# A minibinder for the C-terminal domain of Spo0A

A phenylalanine ends the target chain, placing an aromatic ring in a loop beside a helical surface of hydrophobic residues and aspartates. The target is the sporulation initiation factor Spo0A C-terminal domain-containing protein from Eubacteriales. All structures and binding outcomes described here are computed, not measured.

Target sequence: MEKSERIIRTIIGAEKANTHALALSVEVMADLLFRQKIPMDDIYVGSDVYPVVAKRSGKSLTAATRQIERTANLCLDALHSPLAKQYIGRTISARPTPRMLIIYLAFYVHFDKPFFEVIQEHPSLLF

Starting minibinder, 86 residues: MTVEEAARRRDQFVVEFIRADAERYLVLKVEFVAFSREVVADPRLREVRRQLLYVIRFIVRHPGPDDPEVRALADEILAEGRRRQQ

The predicted pose of the binder on its target:
């Protein structure tokens, strides 16, 4: 089981969600961020992430997008105070978008640390 | 201000904005706007000016959803970049 799928399943809880599309999105995002070193504000999920997932999954872009964002929203619904602090690094004051969640999870999968801890230690990752 | 000092302050603003409560955010915003204008005014700080756009986007997404003064600063930075290219 991939690390990304395990983390997503843990956040969602005992529910048996289809995690594969979101997990691929997280892996594609991590490659853009950390191997290709593209600043996160220069990454557009609609053109840079979702089409790659659709191709790898053998799905239309519309179907892949819907599945990714549905699973992302299940994660967001489950990210209460202790889980948000664990996986993102702070209490959530405004609900993240699916794009923001994919970025947060990519940071956690890559660094084994929540996003806000990583950025605080390495502000240069923003640019 | 030197390039090295500007880069240090850029990074420190990111750290401070992550830590800020609502009251501290208001103070940091004023300081950040003043810092950013100082950076825009100095041609030696062009790379730091470019990097400030990423810091602004980070600030907008995390401390609060909309801050017109911070967004106006982004526009000022972009306009200055265009002027210097001509």

The binder's first helix faces target residues Phe116, Ile119, Gln120, Pro123, Leu126 and the terminal Phe127. Its third helix shares much of that surface and extends to the target's Asp41, Asp42 and Tyr104. Each step mutates the reference, meaning the best design so far.

1. The binder is altered by Asp11Tyr, Gln51Asp and Tyr54His, and its predicted grip is greatly loosened. No reliable complex emerges. In the reference, Asp11 meets target Pro123, Gln51 meets target Phe127, and Tyr54 spans target Pro39, Asp41, Asp42, Leu126 and Phe127, hydrogen-bonding to Asp42. Histidine may be too short for that span, but the three effects cannot be separated.

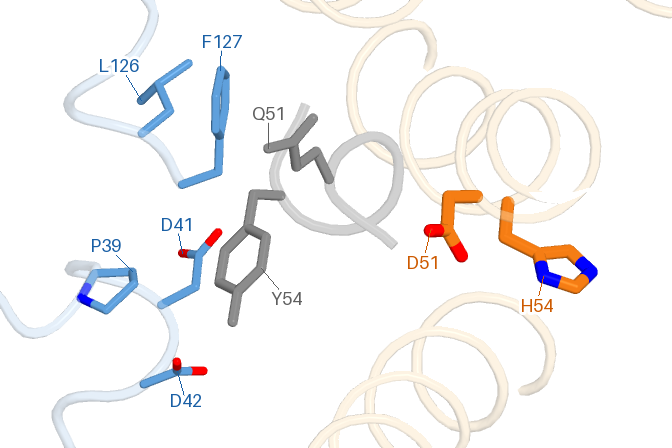
Tyr54His and Gln51Asp overlaid on the reference pose near target Asp42 and Phe127, with old side chains gray, new ones orange and target residues blue. Here and below, any dashes link polar atoms that lie close in one sampled model; the description keeps to bonds found in a majority of the models.

2. The Val14Tyr variant is predicted to bind far less strongly. Valine, on the first helix, sits against target Pro123 and Leu126, whereas the variant cannot be placed with confidence. The likely explanation is that a space suited to a compact hydrophobic group cannot accommodate a phenol ring.

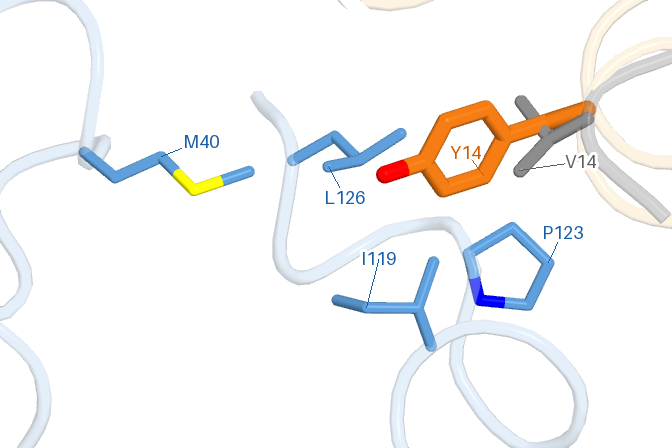
Val14Tyr overlaid on the reference pose, with target Met40, Ile119, Pro123 and Leu126.

3. If the binder is edited by Leu26Ala, it is expected to bind about as strongly. Neither side chain at this second-helix position makes lasting contact with the target, which plausibly explains the indifference. The reference keeps leucine.

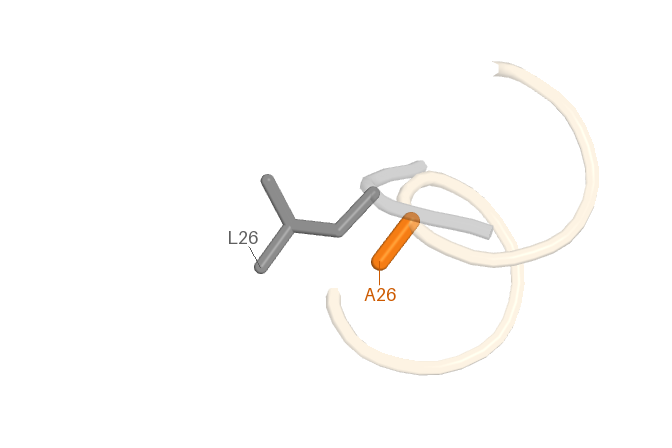
Leu26Ala, with no target residue near enough to draw.

4. Together, His62Phe, Pro68Ala and Arg84Gln push predicted binding upward. On the third helix, histidine touches target Tyr104, Phe115 and Phe116; phenylalanine keeps Phe116 and otherwise turns to Met40 and Met100. A nonpolar ring should suit these flexible, hydrophobic methionines. The other two mutations lie on the fourth helix without steady target contact, so Phe62 is the likeliest contributor, although it is not tested alone. All three enter the reference.

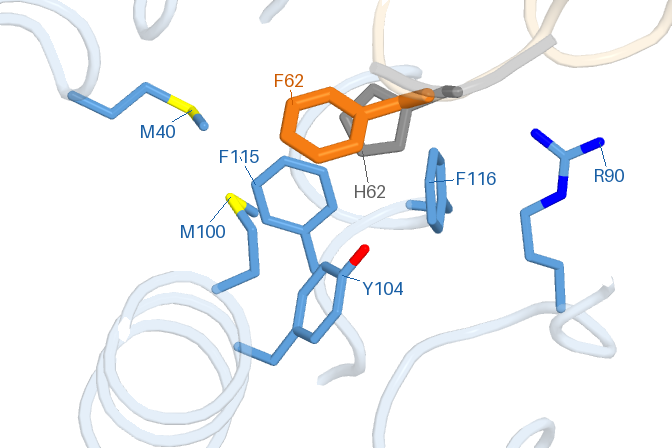
His62Phe among target Met40, Met100, Tyr104, Phe115 and Phe116.

5. It would seem that Arg61Gln leaves predicted affinity about where it was. On the third helix, arginine forms a salt bridge with target Asp41 but also lies near the positive target Arg99. Glutamine only grazes these residues and Met100, while binder Arg57 takes up a bridge to Asp41. That replacement, with relief of the repulsion, may offset the loss. The reference retains Arg61.

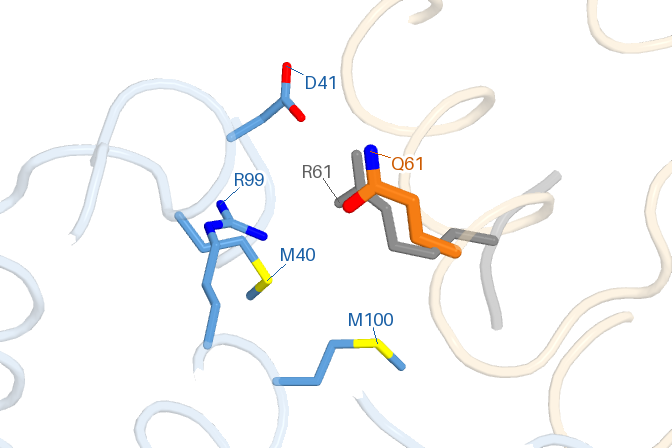
Arg61Gln beside target Asp41, Arg99 and Met100.

6. Asp11Leu, Gln51Phe and Phe62Glu are introduced together, and the modelled hold on the target weakens sharply. The variant has no dependable binding geometry. Glutamate would put a charge where the ring meets target Met40, Met100 and Phe116, a plausible penalty, but the changes beside target Pro123 and Phe127 could also be responsible.

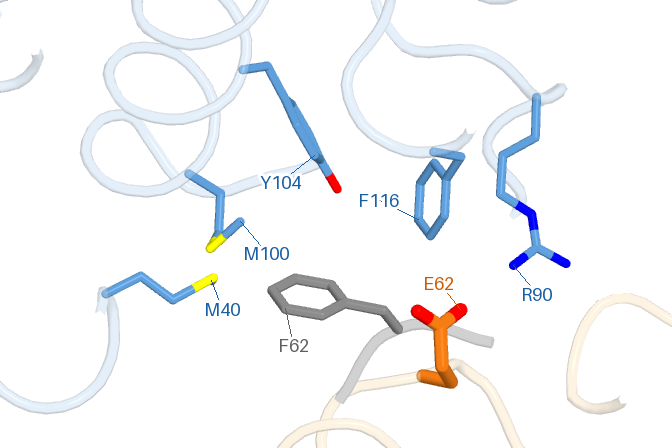
Phe62Glu overlaid on the reference pose, with target Met40, Met100 and Phe116.

7. The variant carrying Ile18Lys, Phe58Arg and Phe62Trp is predicted to bind much less strongly, and its placement is uncertain. In the reference, Ile18 and Phe58 converge from different helices on target Phe116 and Ile119, with Phe58 also covering Phe115 and Leu126. Burying positive charges there is presumably costly, though the larger ring at position 62 may add to the damage.

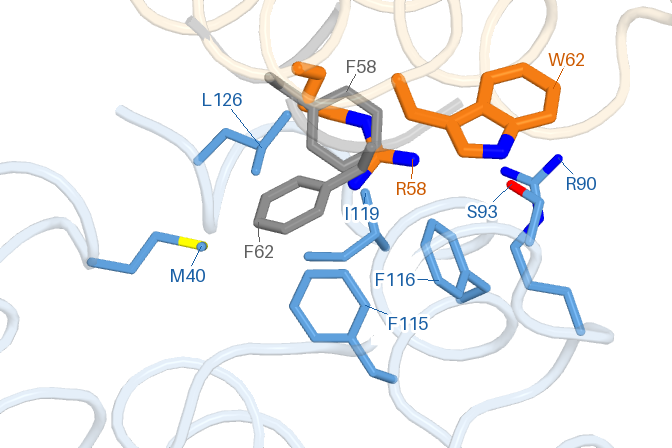
Phe62Trp and Phe58Arg overlaid on the reference pose, with target Met40, Phe115, Phe116, Ile119 and Leu126.

8. With Val14Arg, Arg50His and Arg61Leu, the binder is expected to bind far more weakly. No credible arrangement is found. A long, charged side chain replaces the valine against target Pro123 and Leu126, and position 61 can no longer pair with target Asp41. Arg50 only brushes target Phe127 beforehand, making it a less obvious cause.

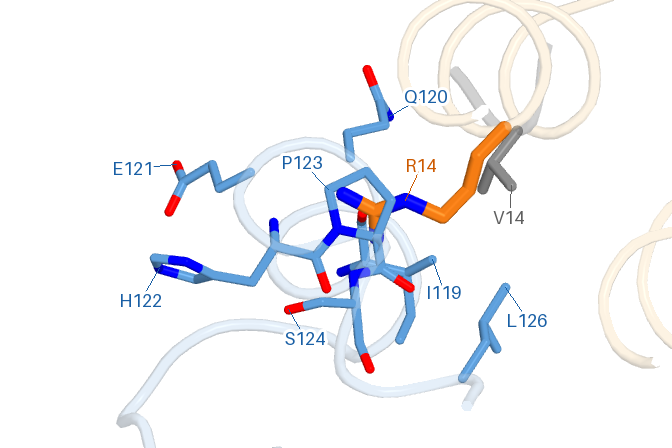
Val14Arg overlaid on the reference pose, with target Ile119, Pro123 and Leu126.

9. On its own, Arg61Leu pushes computed binding downward. Leucine makes no lasting target contact, and the binder shifts: its Arg50 now pairs with target Asp41, while its Tyr54 loses target Pro39 and the hydrogen bond to Asp42. Since glutamine is tolerated, this charged neighborhood seems to require polarity at position 61 more than a salt bridge specifically.

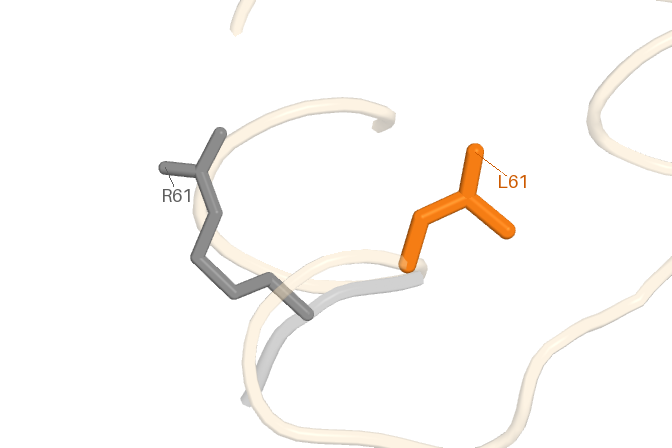
Arg61Leu with the old binder laid onto the new pose and no target residue within drawing range.

10. Val14Ser appears to leave predicted affinity far lower. Serine merely skims target Pro123 and Phe127, giving up the valine's contact with Leu126. The binder moves, and its Tyr54 again parts from target Pro39 and Asp42. Taken with the tyrosine result, this suggests that position 14 needs both modest size and hydrophobic character.

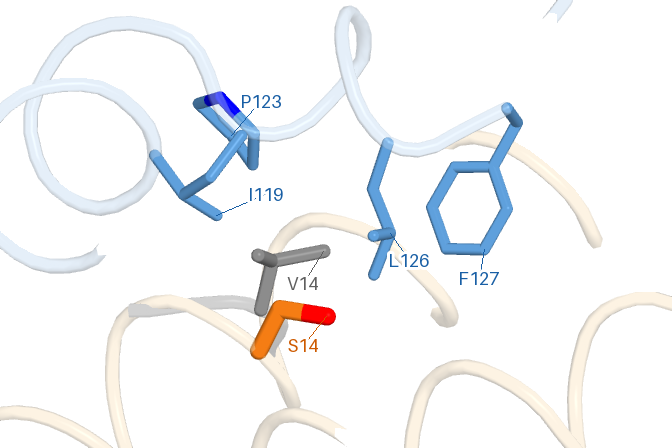
Val14Ser near target Ile119, Pro123, Leu126 and Phe127.

11. The binder is altered by Tyr54Phe, which greatly loosens its computed grip. Without the hydroxyl, the hydrogen bond to target Asp42 disappears. The ring keeps target Asp41 and Leu126 and gains Met40, but leaves Pro39 and Phe127. In the shifted complex, binder Phe58 also loses target Phe116 and Ile119. The hydroxyl therefore seems to hold the wider hydrophobic interface in register.

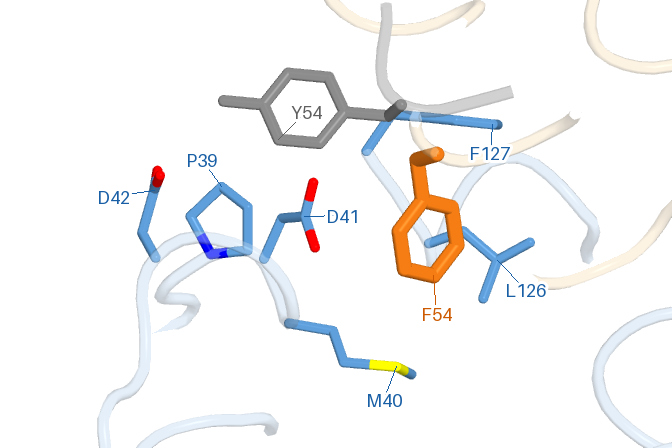
Tyr54Phe among target Pro39, Met40, Asp41, Asp42, Leu126 and Phe127.

12. The variant combining Asp11Glu, Arg50Ser and Arg57Phe is predicted to bind less strongly. The longer glutamate adds target Ser124 and Phe127 to its Pro123 contact, and Ser50 lies lightly against target Asp41. Phe57, however, abandons Asp41 and scarcely reaches target Met100. The binder shifts, separating its Val14 from target Leu126. Removing arginines near an acidic patch may be the cost, though no mutation is isolated.

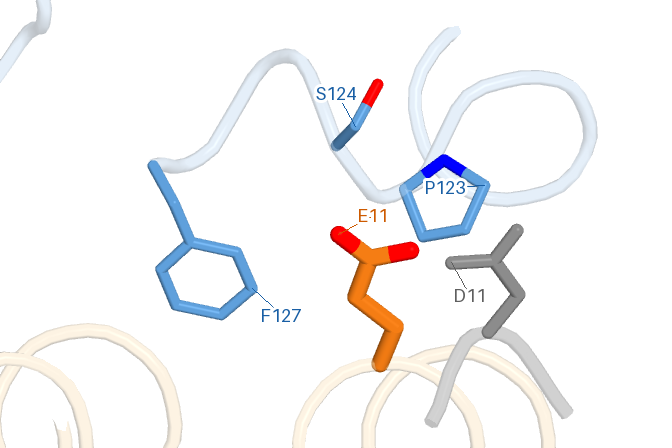
Asp11Glu beside target Pro123, Ser124 and Phe127.

13. If the binder receives Arg19Gly, Arg50His and Arg61Leu, it is expected to bind less strongly. Position 19 stays marginal, near target Gln120 and now Arg90, while His50 grazes target Asp41. Leu61 again loses the salt bridge, and the displaced binder lacks the bond from its Tyr54 to target Asp42. The resemblance to step 9 suggests that Arg61Leu could suffice to explain the decline.

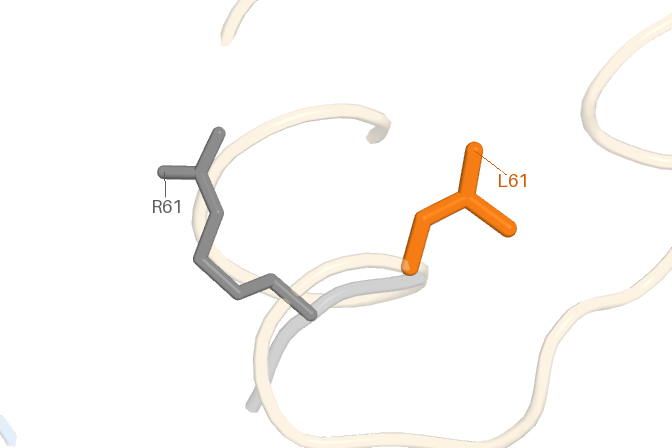
Arg61Leu with the old binder superposed on the new pose; no target residue is close enough to appear.

14. In combination, Arg10Val, Gln51Trp and Phe62Tyr drive predicted binding steeply downward. No trustworthy complex results. Arg10 and Gln51 both rest against target Phe127 in the reference, so one neighbor of that ring shrinks as another grows. Tyr62 would also bring a hydroxyl toward the target methionines. Any of these changes could be disruptive.

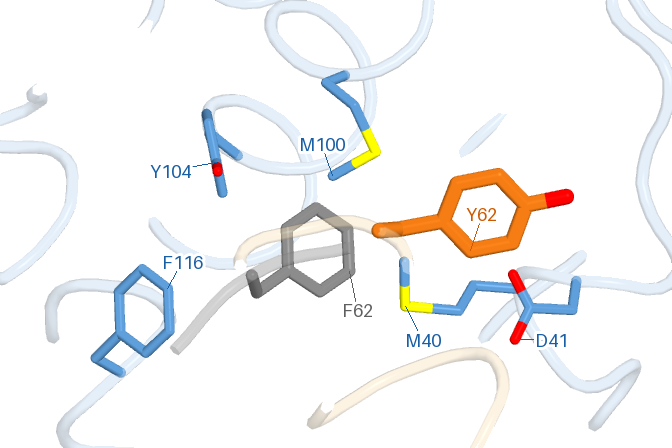
Phe62Tyr overlaid on the reference pose, with target Met40, Met100, Tyr104 and Phe116.

15. It would seem that Gln51Met leaves modelled affinity lower. Methionine touches target Phe127 just as glutamine does, while binder Val15 gains target Pro123 and binder Tyr54 loses target Leu126. These small rearrangements do not clearly explain the result, but added hydrophobicity beside the terminal ring brings no benefit here.

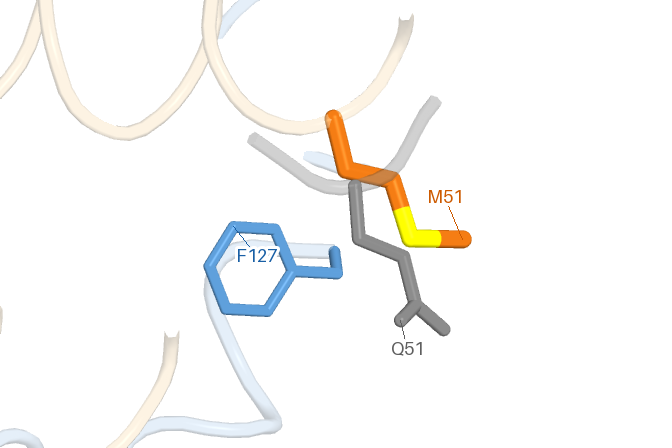
Gln51Met next to target Phe127.

16. The binder is altered by Leu78Ile, and its predicted grip stays much as it was. The exchange is conservative, and neither residue at this fourth-helix position steadily engages the target. The mutation is not carried forward.

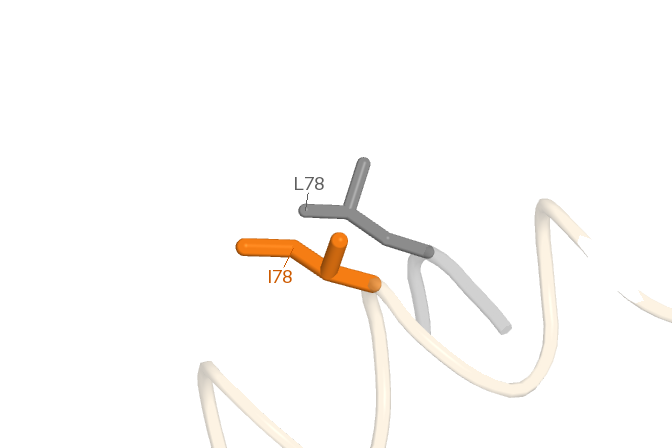
Leu78Ile, too distant from the target for any of its residues to be drawn.

17. The Pro63Ile variant is predicted to bind more strongly. Proline, on the third helix, only just reaches target Arg90, whereas isoleucine engages it through a backbone hydrogen bond. Replacing proline frees the main chain and may permit this geometry, so the gain need not come from the isoleucine side chain. Binder Arg57 also gains a salt bridge to target Asp41, although binder Phe62 loses target Phe116. The variant becomes the reference.

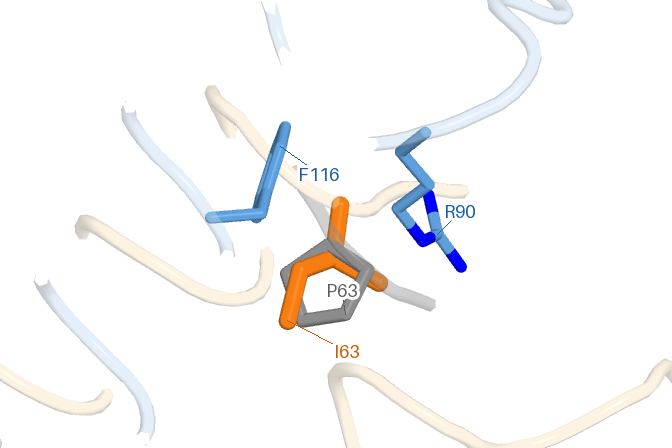
Pro63Ile with target Arg90 and Phe116.

18. If the binder is edited by Val15Thr, it is expected to bind about as strongly. The similarly shaped threonine preserves the first helix's contact with target Gln120, and binder Arg19 trades its hydrogen bond to that residue for simple contact. This polar edge appears to accept either side chain, and valine is retained.

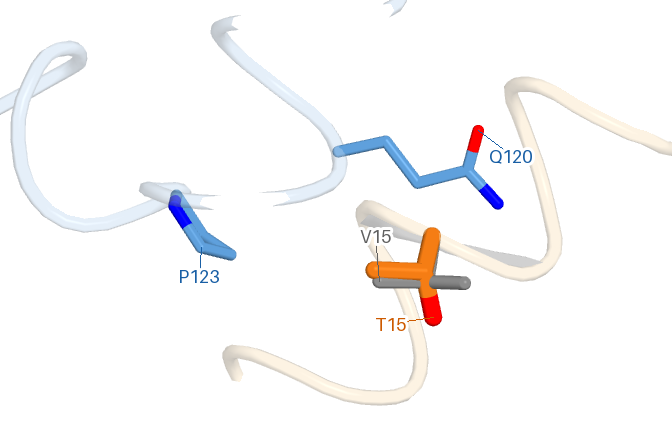
Val15Thr beside target Gln120 and Pro123.

The best design is that of step 17, carrying His62Phe, Pro63Ile, Pro68Ala and Arg84Gln. Its interface is confidently modelled, and it is predicted to bind far better than the starting binder.

Final sequence: MTVEEAARRRDQFVVEFIRADAERYLVLKVEFVAFSREVVADPRLREVRRQLLYVIRFIVRFIGPDDAEVRALADEILAEGRRQQQ

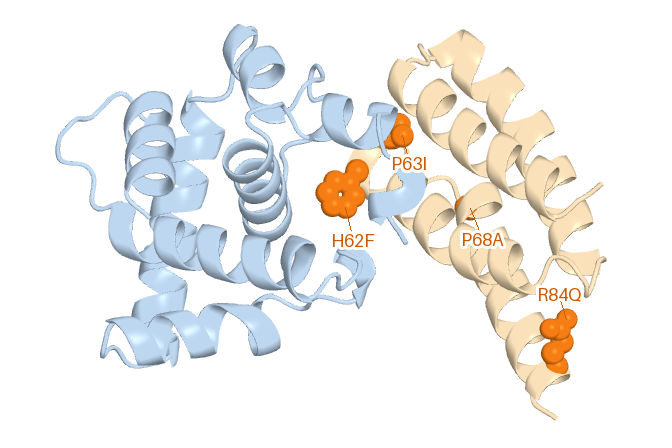
The whole final complex, with the target pale blue, the binder pale orange and side chains that differ from the start as orange spheres.

The predictions favor a hydrophobic center held in place by polar contacts. The clearest requirements on the binder are a compact nonpolar residue at position 14, against target Pro123 and Leu126, and tyrosine at 54, with its hydroxyl on target Asp42. Binder Ile18 and Phe58 cover target Phe116 and Ile119, while Phe62 finally lies among target Met40, Met100, Ile103, Tyr104 and Phe115; support for these three comes only from combined mutations.

Around this center, the predictions favor arginine at binder position 57 and arginine or glutamine at 61, facing target Asp41. They also favor glutamine over methionine at 51, beside target Phe127, and a backbone at 63 able to bond with target Arg90. The changes to avoid are a bulky or polar residue at 14, loss of the Tyr54 hydroxyl, leucine at 61 and, more tentatively, charges within the hydrophobic center.